# Fitting a minibinder to a helical ESX-1 protein

Helices lined with leucine, valine and alanine offer few directional bonds, so a binder must recognize them largely by shape, covering greasy surface while accommodating the polar groups around it. That was the problem posed by an ESX-1 secretion-associated protein from Segniliparus, approached here with a 75-residue, three-helix minibinder.

Target sequence: MQPAEVRRIGSELQGDGNQVGRIETDVITAGNLLVSALSGTPAASSAQGFATGTAQLGESMNKYHDYLVAFGQSLISAAASYEKIDEHHGRAFASVENKIDQADAPFRGFQG

Starting binder: MSELKKRFDAFKDSAKSILENYGDDEVLKRLAKLINGEDDDDVDDEEEKEAIKELIRMLDSSEDSLDDLFDKFNQ

All structures and binding effects described here were computed, not measured. Each mutant was built from the current lead, initially the starting binder, and compared with it. Edited residues always belong to the binder.

## 1. Ile18Tyr and Leu31Arg

Ile18 lay against target Phe50, and Leu31 against target Leu33, Leu34 and Ala37. Predicted affinity decreased sharply. Tyr18 added a hydrogen bond to target Ser46, but Arg31 left its hydrophobic patch for target Pro42. The binder shifted and its Phe8 lost much of its packing, which probably outweighed the gain.

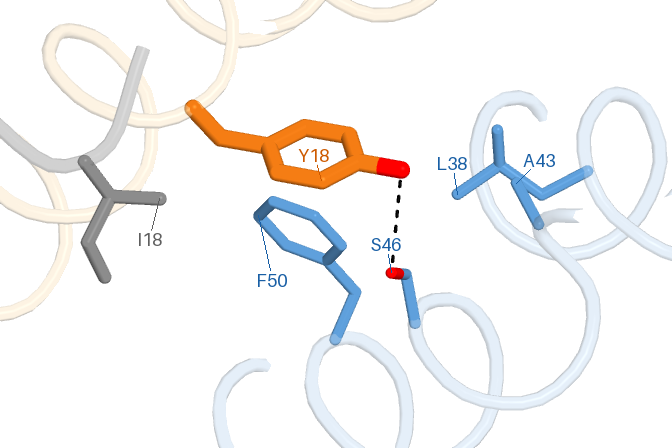
Ile18Tyr near target Ser46 and Phe50, with the old binder overlaid on the new pose (old side chain gray, new orange, target blue). Here and below, any dashes link polar atoms that lie close in one sampled model; the discussion ignores those that don't recur across predictions.

## 2. Leu4Glu and Ser62Tyr

Leu4 touched target Ser60, Met61 and Tyr64; Ser62 touched target Ile23 and hydrogen-bonded to Asp26. The predicted effect was strongly negative, and no reliable binding mode emerged. Burying a charge or crowding a small residue's site could each explain this.

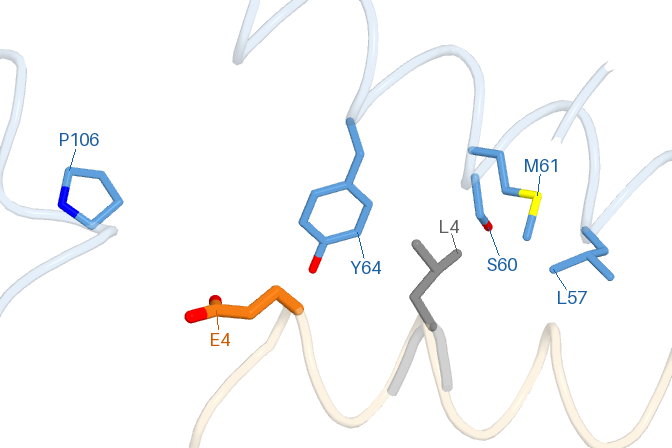
Leu4Glu overlaid on the earlier pose, near target Ser60, Met61 and Tyr64.

## 3. Ala15Leu

Ala15, in helix 1, touched only target Phe50. Predicted affinity increased, and this mutant became the current lead. Leucine kept Phe50 and reached target Ala30 and Leu34, apparently filling hydrophobic space that a methyl group had left empty.

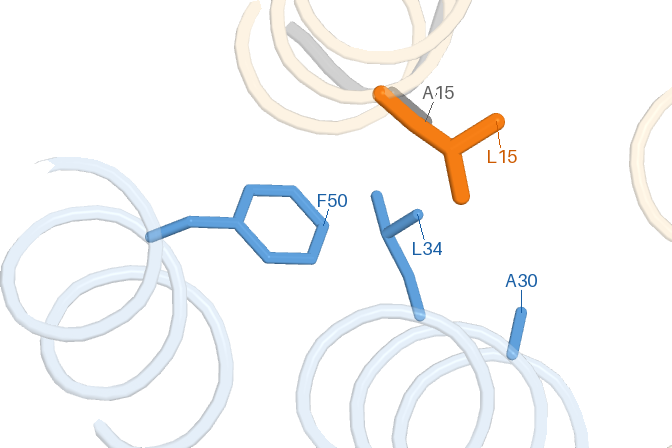
Ala15Leu with target Ala30, Leu34 and Phe50.

## 4. Phe8Trp and Leu59His

Phe8 nestled among target Ile23, Val27, Leu57 and Met61, while Leu59 met target Ala30. A large decrease in predicted affinity followed, with the binder's placement uncertain. The indole may have been too bulky, or histidine too polar.

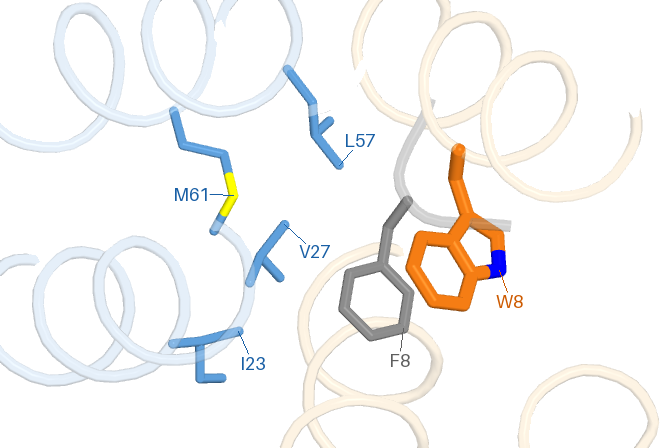
Phe8Trp with target Ile23, Val27, Leu57 and Met61.

## 5. Phe11Tyr and Phe73Asn

Phe11 contacted target Val27, Gly31, Phe50, Thr54 and Leu57; Phe73 covered target Leu13, Asp16 and Leu68. The predicted effect was negative. Tyr11 hydrogen-bonded to the target backbone at Val27 and Gly31, and Asn73 to target Tyr64. These bonds may not have repaid the cost of burying a hydroxyl and losing Phe73's packing.

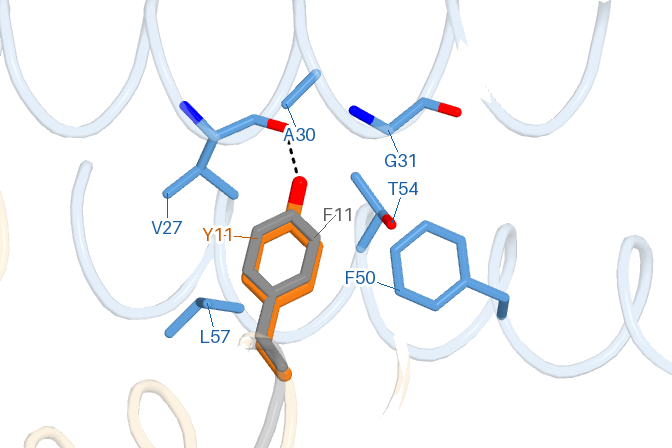
Phe11Tyr with target Val27, Gly31 and Phe50.

## 6. Phe11Trp and Tyr22His

Phe11 still occupied that site, while Tyr22 touched target Ala43 and hydrogen-bonded to Ser46. This time the predicted effect was positive, and both edits entered the current lead. Trp11 kept most of the packing and added a hydrogen bond to target Thr54; His22 retained only Ala43. The indole looked the likelier contributor, though this mutant could not separate them.

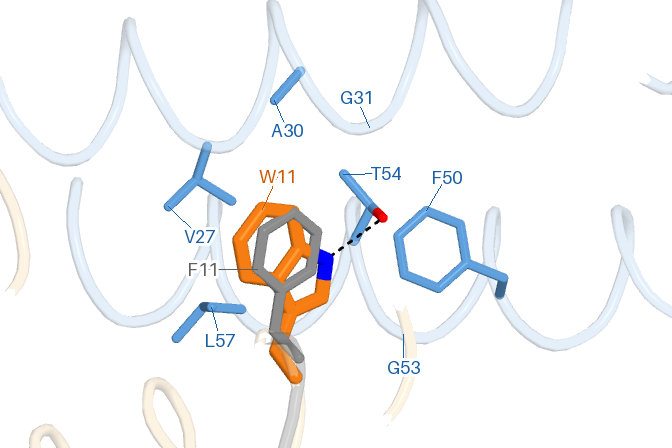
Phe11Trp with target Val27, Phe50, Thr54 and Leu57.

## 7. Arg30Lys and Leu31Pro

In helix 2, Arg30 rested on target Ala37, and Leu31 on target Leu33 and Ala37. Predicted affinity decreased steeply, leaving no trustworthy pose. Proline, which cannot donate a backbone hydrogen bond, may have disrupted the helix.

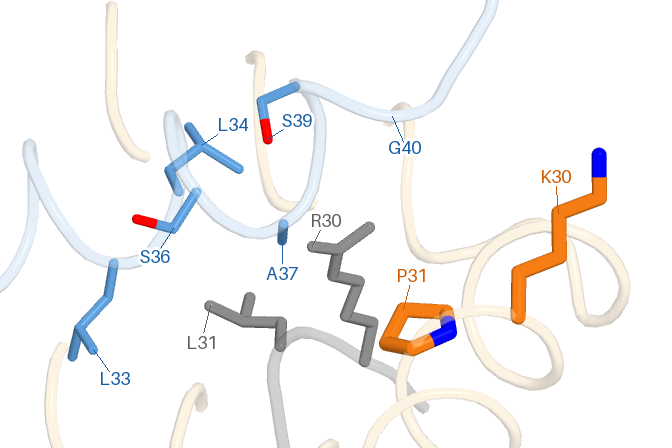
Leu31Pro and Arg30Lys overlaid on the earlier pose, near target Leu33 and Ala37.

## 8. Arg7Met

Arg7 hydrogen-bonded to target Ser60. Predicted affinity was essentially unchanged, so the edit was not kept. Methionine leaned on target Leu57 and Ser60, seemingly an even trade of polar contact for packing.

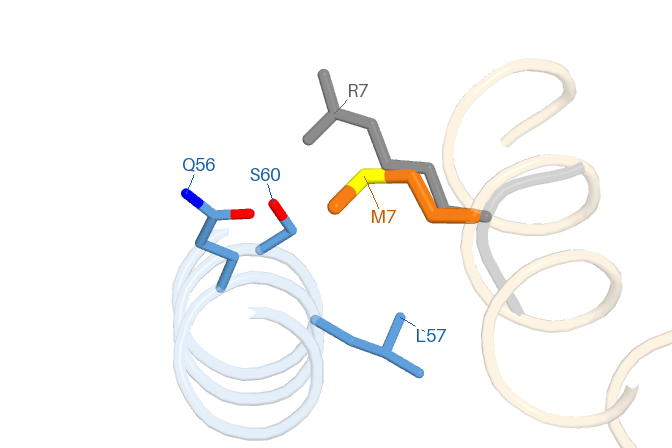
Arg7Met with target Gln56, Leu57 and Ser60.

## 9. Trp11Gln

Trp11 spanned target Val27, Phe50, Thr54 and Leu57. The predicted effect of this single edit was large and negative. Glutamine hydrogen-bonded to the backbone of target Phe50 but lost Val27 and Thr54, suggesting that a polar link could not replace a broad ring.

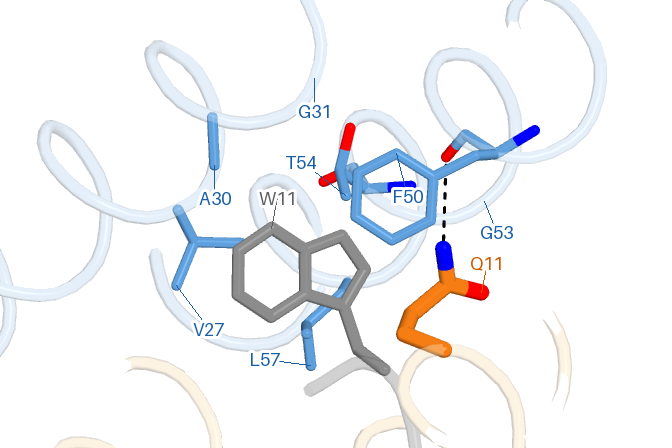
Trp11Gln with target Val27, Phe50, Thr54 and Leu57.

## 10. Met58Ile

Met58, in helix 3, lay against target Asp26. The predicted effect was neutral, and the current lead stood. Isoleucine made the same contact, so methionine's particular shape seemed unimportant.

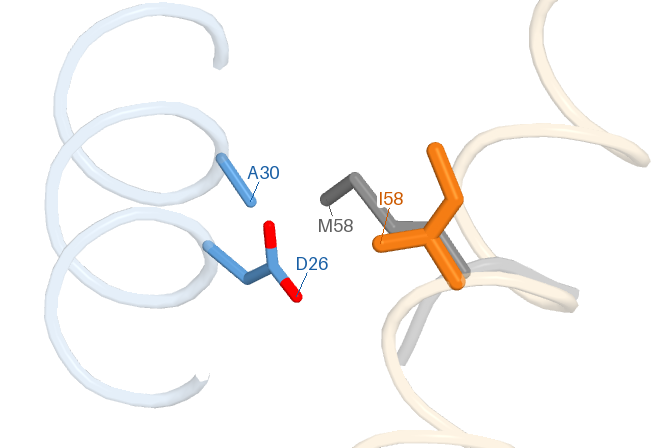
Met58Ile with target Asp26 and Ala30.

## 11. Leu15Ala and Ser62Ala

Leu15 bridged target Leu34 and Phe50; Ser62 met target Ile23 and hydrogen-bonded to Asp26. Together the edits decreased predicted affinity. Ala15 lost target Leu34, and Ala62 only grazed its former partners. Mutant 3 suggested that shortening Leu15 was costly, leaving the serine's share unresolved.

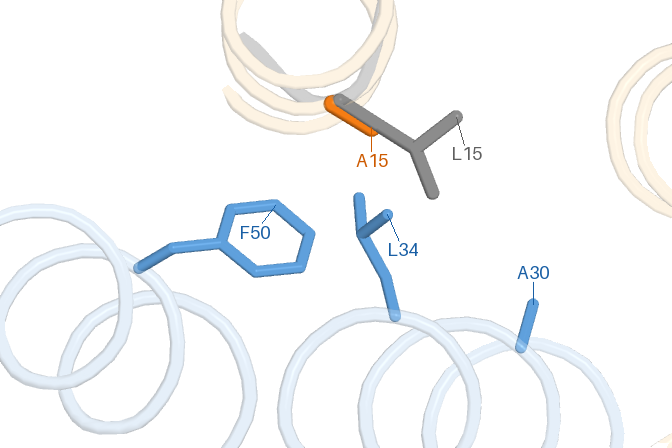
Leu15Ala with target Ala30, Leu34 and Phe50.

## 12. Arg7Met and Met58Ile

Arg7 bonded to target Ser60, and Met58 touched target Asp26. Combining their edits left predicted affinity about level, and neither was adopted. Met7 contacted target Gln56, Leu57 and Ser60, while Ile58 stayed on Asp26, with no sign of cooperation.

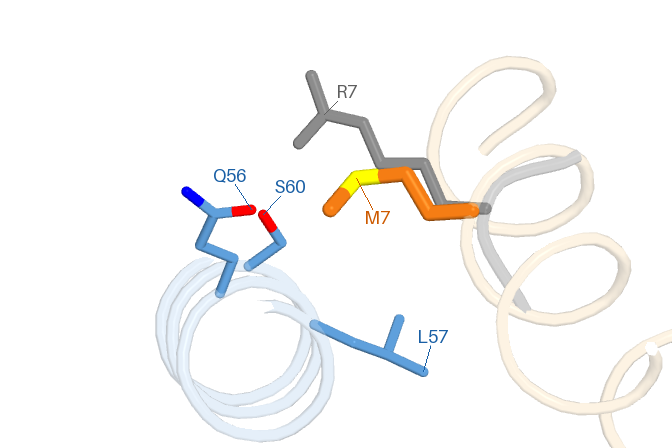
Arg7Met with target Gln56, Leu57 and Ser60.

## 13. Arg30Asn

Arg30 rested on target Ala37. Predicted affinity hardly moved, and arginine stayed. Asparagine kept that contact and hydrogen-bonded to the same residue's backbone, so the positive charge appeared dispensable.

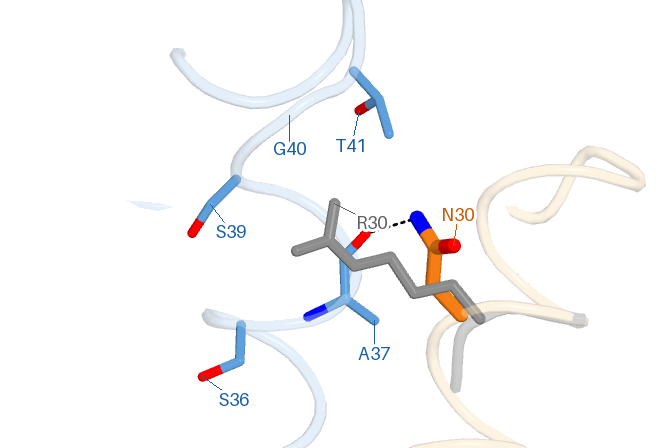
Arg30Asn with target Ser36, Ala37 and Ser39.

## 14. Leu55Pro and Leu59Asp

Both leucines, a turn apart in helix 3, covered target Ala30. The predicted effect was severely negative, and the complex could not be modelled with confidence. A helix-breaking proline and a carboxylate facing nonpolar surface were both plausible causes.

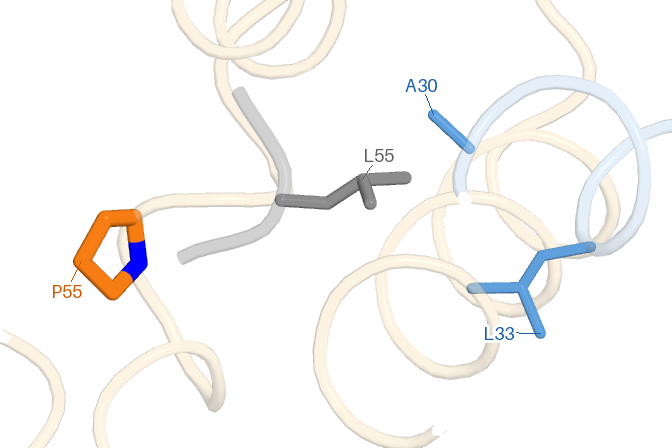
Leu55Pro overlaid on the earlier pose, near target Ala30 and Leu33.

## 15. Leu31Tyr

Leu31 sat against target Leu33 and Ala37. With tyrosine, predicted affinity decreased. The ring kept both partners, added target Leu34 and hydrogen-bonded to the backbone of target Ala30, so the contacts did not explain the loss.

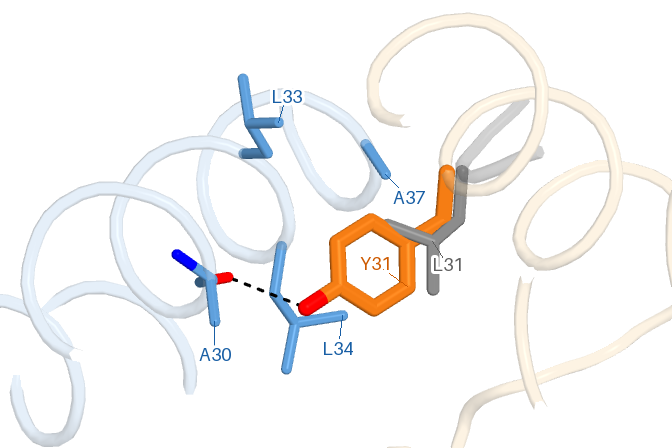
Leu31Tyr with target Ala30, Leu33, Leu34 and Ala37.

## 16. Trp11Phe and Met58Ile

Trp11 filled its hydrophobic site and bonded to target Thr54; Met58 touched target Asp26. The predicted effect proved negative. Phe11 packed in the same place without the hydrogen bond, and Ile58 kept Asp26. Because Met58Ile alone had been neutral, the loss pointed to the indole's size or its bond.

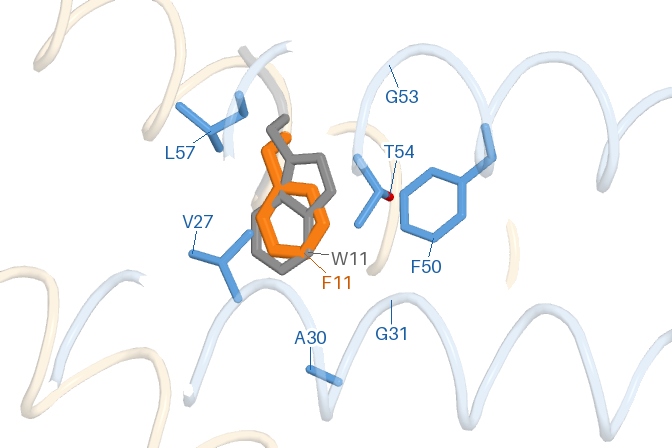
Trp11Phe with target Val27, Phe50, Thr54 and Leu57.

## 17. Leu55Lys and Leu69Ala

Leu55 covered target Ala30, and Leu69 lay along target Asp16 and Gln19. Predicted affinity decreased greatly, and no dependable arrangement was found. Adding charge at one point on helix 3 while removing bulk at another may have undermined its packing.

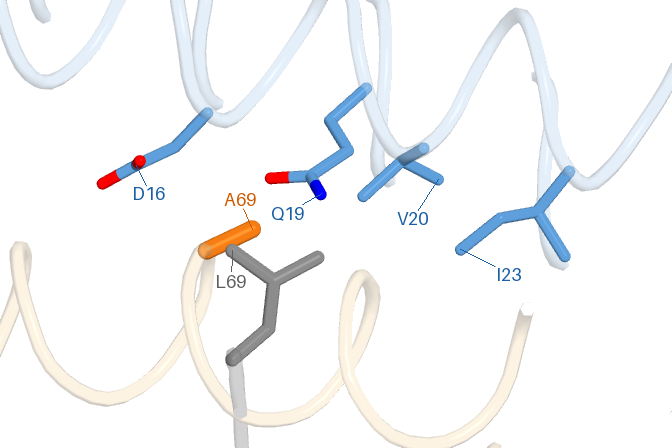
Leu69Ala overlaid on the earlier pose, near target Asp16 and Gln19.

## 18. Leu4Phe and Leu55Asp

Leu4 met target Ser60, Met61 and Tyr64, while Leu55 met target Ala30. The result was a strongly negative predicted effect, with the binding geometry unresolved. Phenylalanine may have crowded its site, or aspartate may have been poorly suited to nonpolar surroundings.

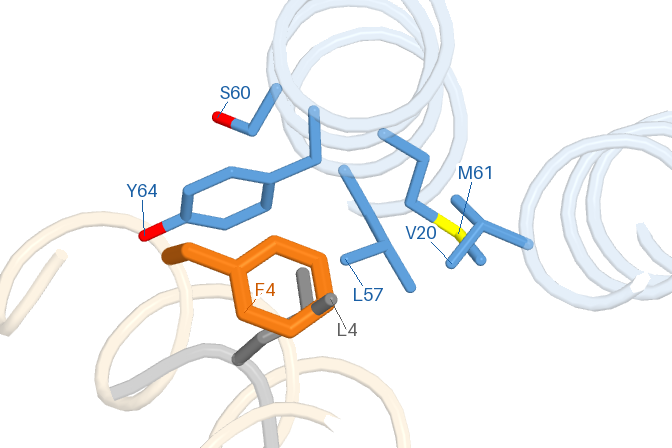
Leu4Phe with target Ser60, Met61 and Tyr64.

## The final design

Mutant 6 was the best overall, carrying Phe11Trp, Ala15Leu and Tyr22His. Its interface was confidently modelled, and its predicted affinity exceeded that of the starting binder.

Final binder: MSELKKRFDAWKDSLKSILENHGDDEVLKRLAKLINGEDDDDVDDEEEKEAIKELIRMLDSSEDSLDDLFDKFNQ

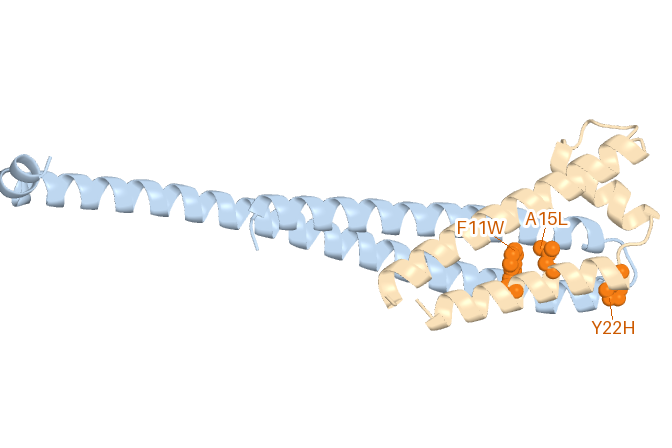
The final complex, target pale blue and binder pale orange, with side chains that differ from the start as orange spheres.

## What this target wants

The predictions favored a well-filled hydrophobic face on helix 1. The clearest preferences were tryptophan at binder position 11, covering target Val27, Phe50 and Leu57 while bonding to Thr54, and leucine at 15, reaching target Leu34 and Phe50. Position 31 favored leucine over tyrosine, whereas 7, 30 and 58 tolerated the substitutions tried.

The modelled interface also rested on the binder's nonpolar Leu4, Phe8, Ile18, Leu55, Leu59, Leu69 and Phe73, and on its small, polar Ser62 beside target Asp26. These were edited only in pairs, so the case for keeping each was weaker. The binder's Ser65 bond to target Gln19 and its Lys72 salt bridges to target Glu12 and Asp16 went untested.

The predictions argued against prolines within helices, charges in place of interface leucines, and giving up hydrophobic packing for a hydrogen bond.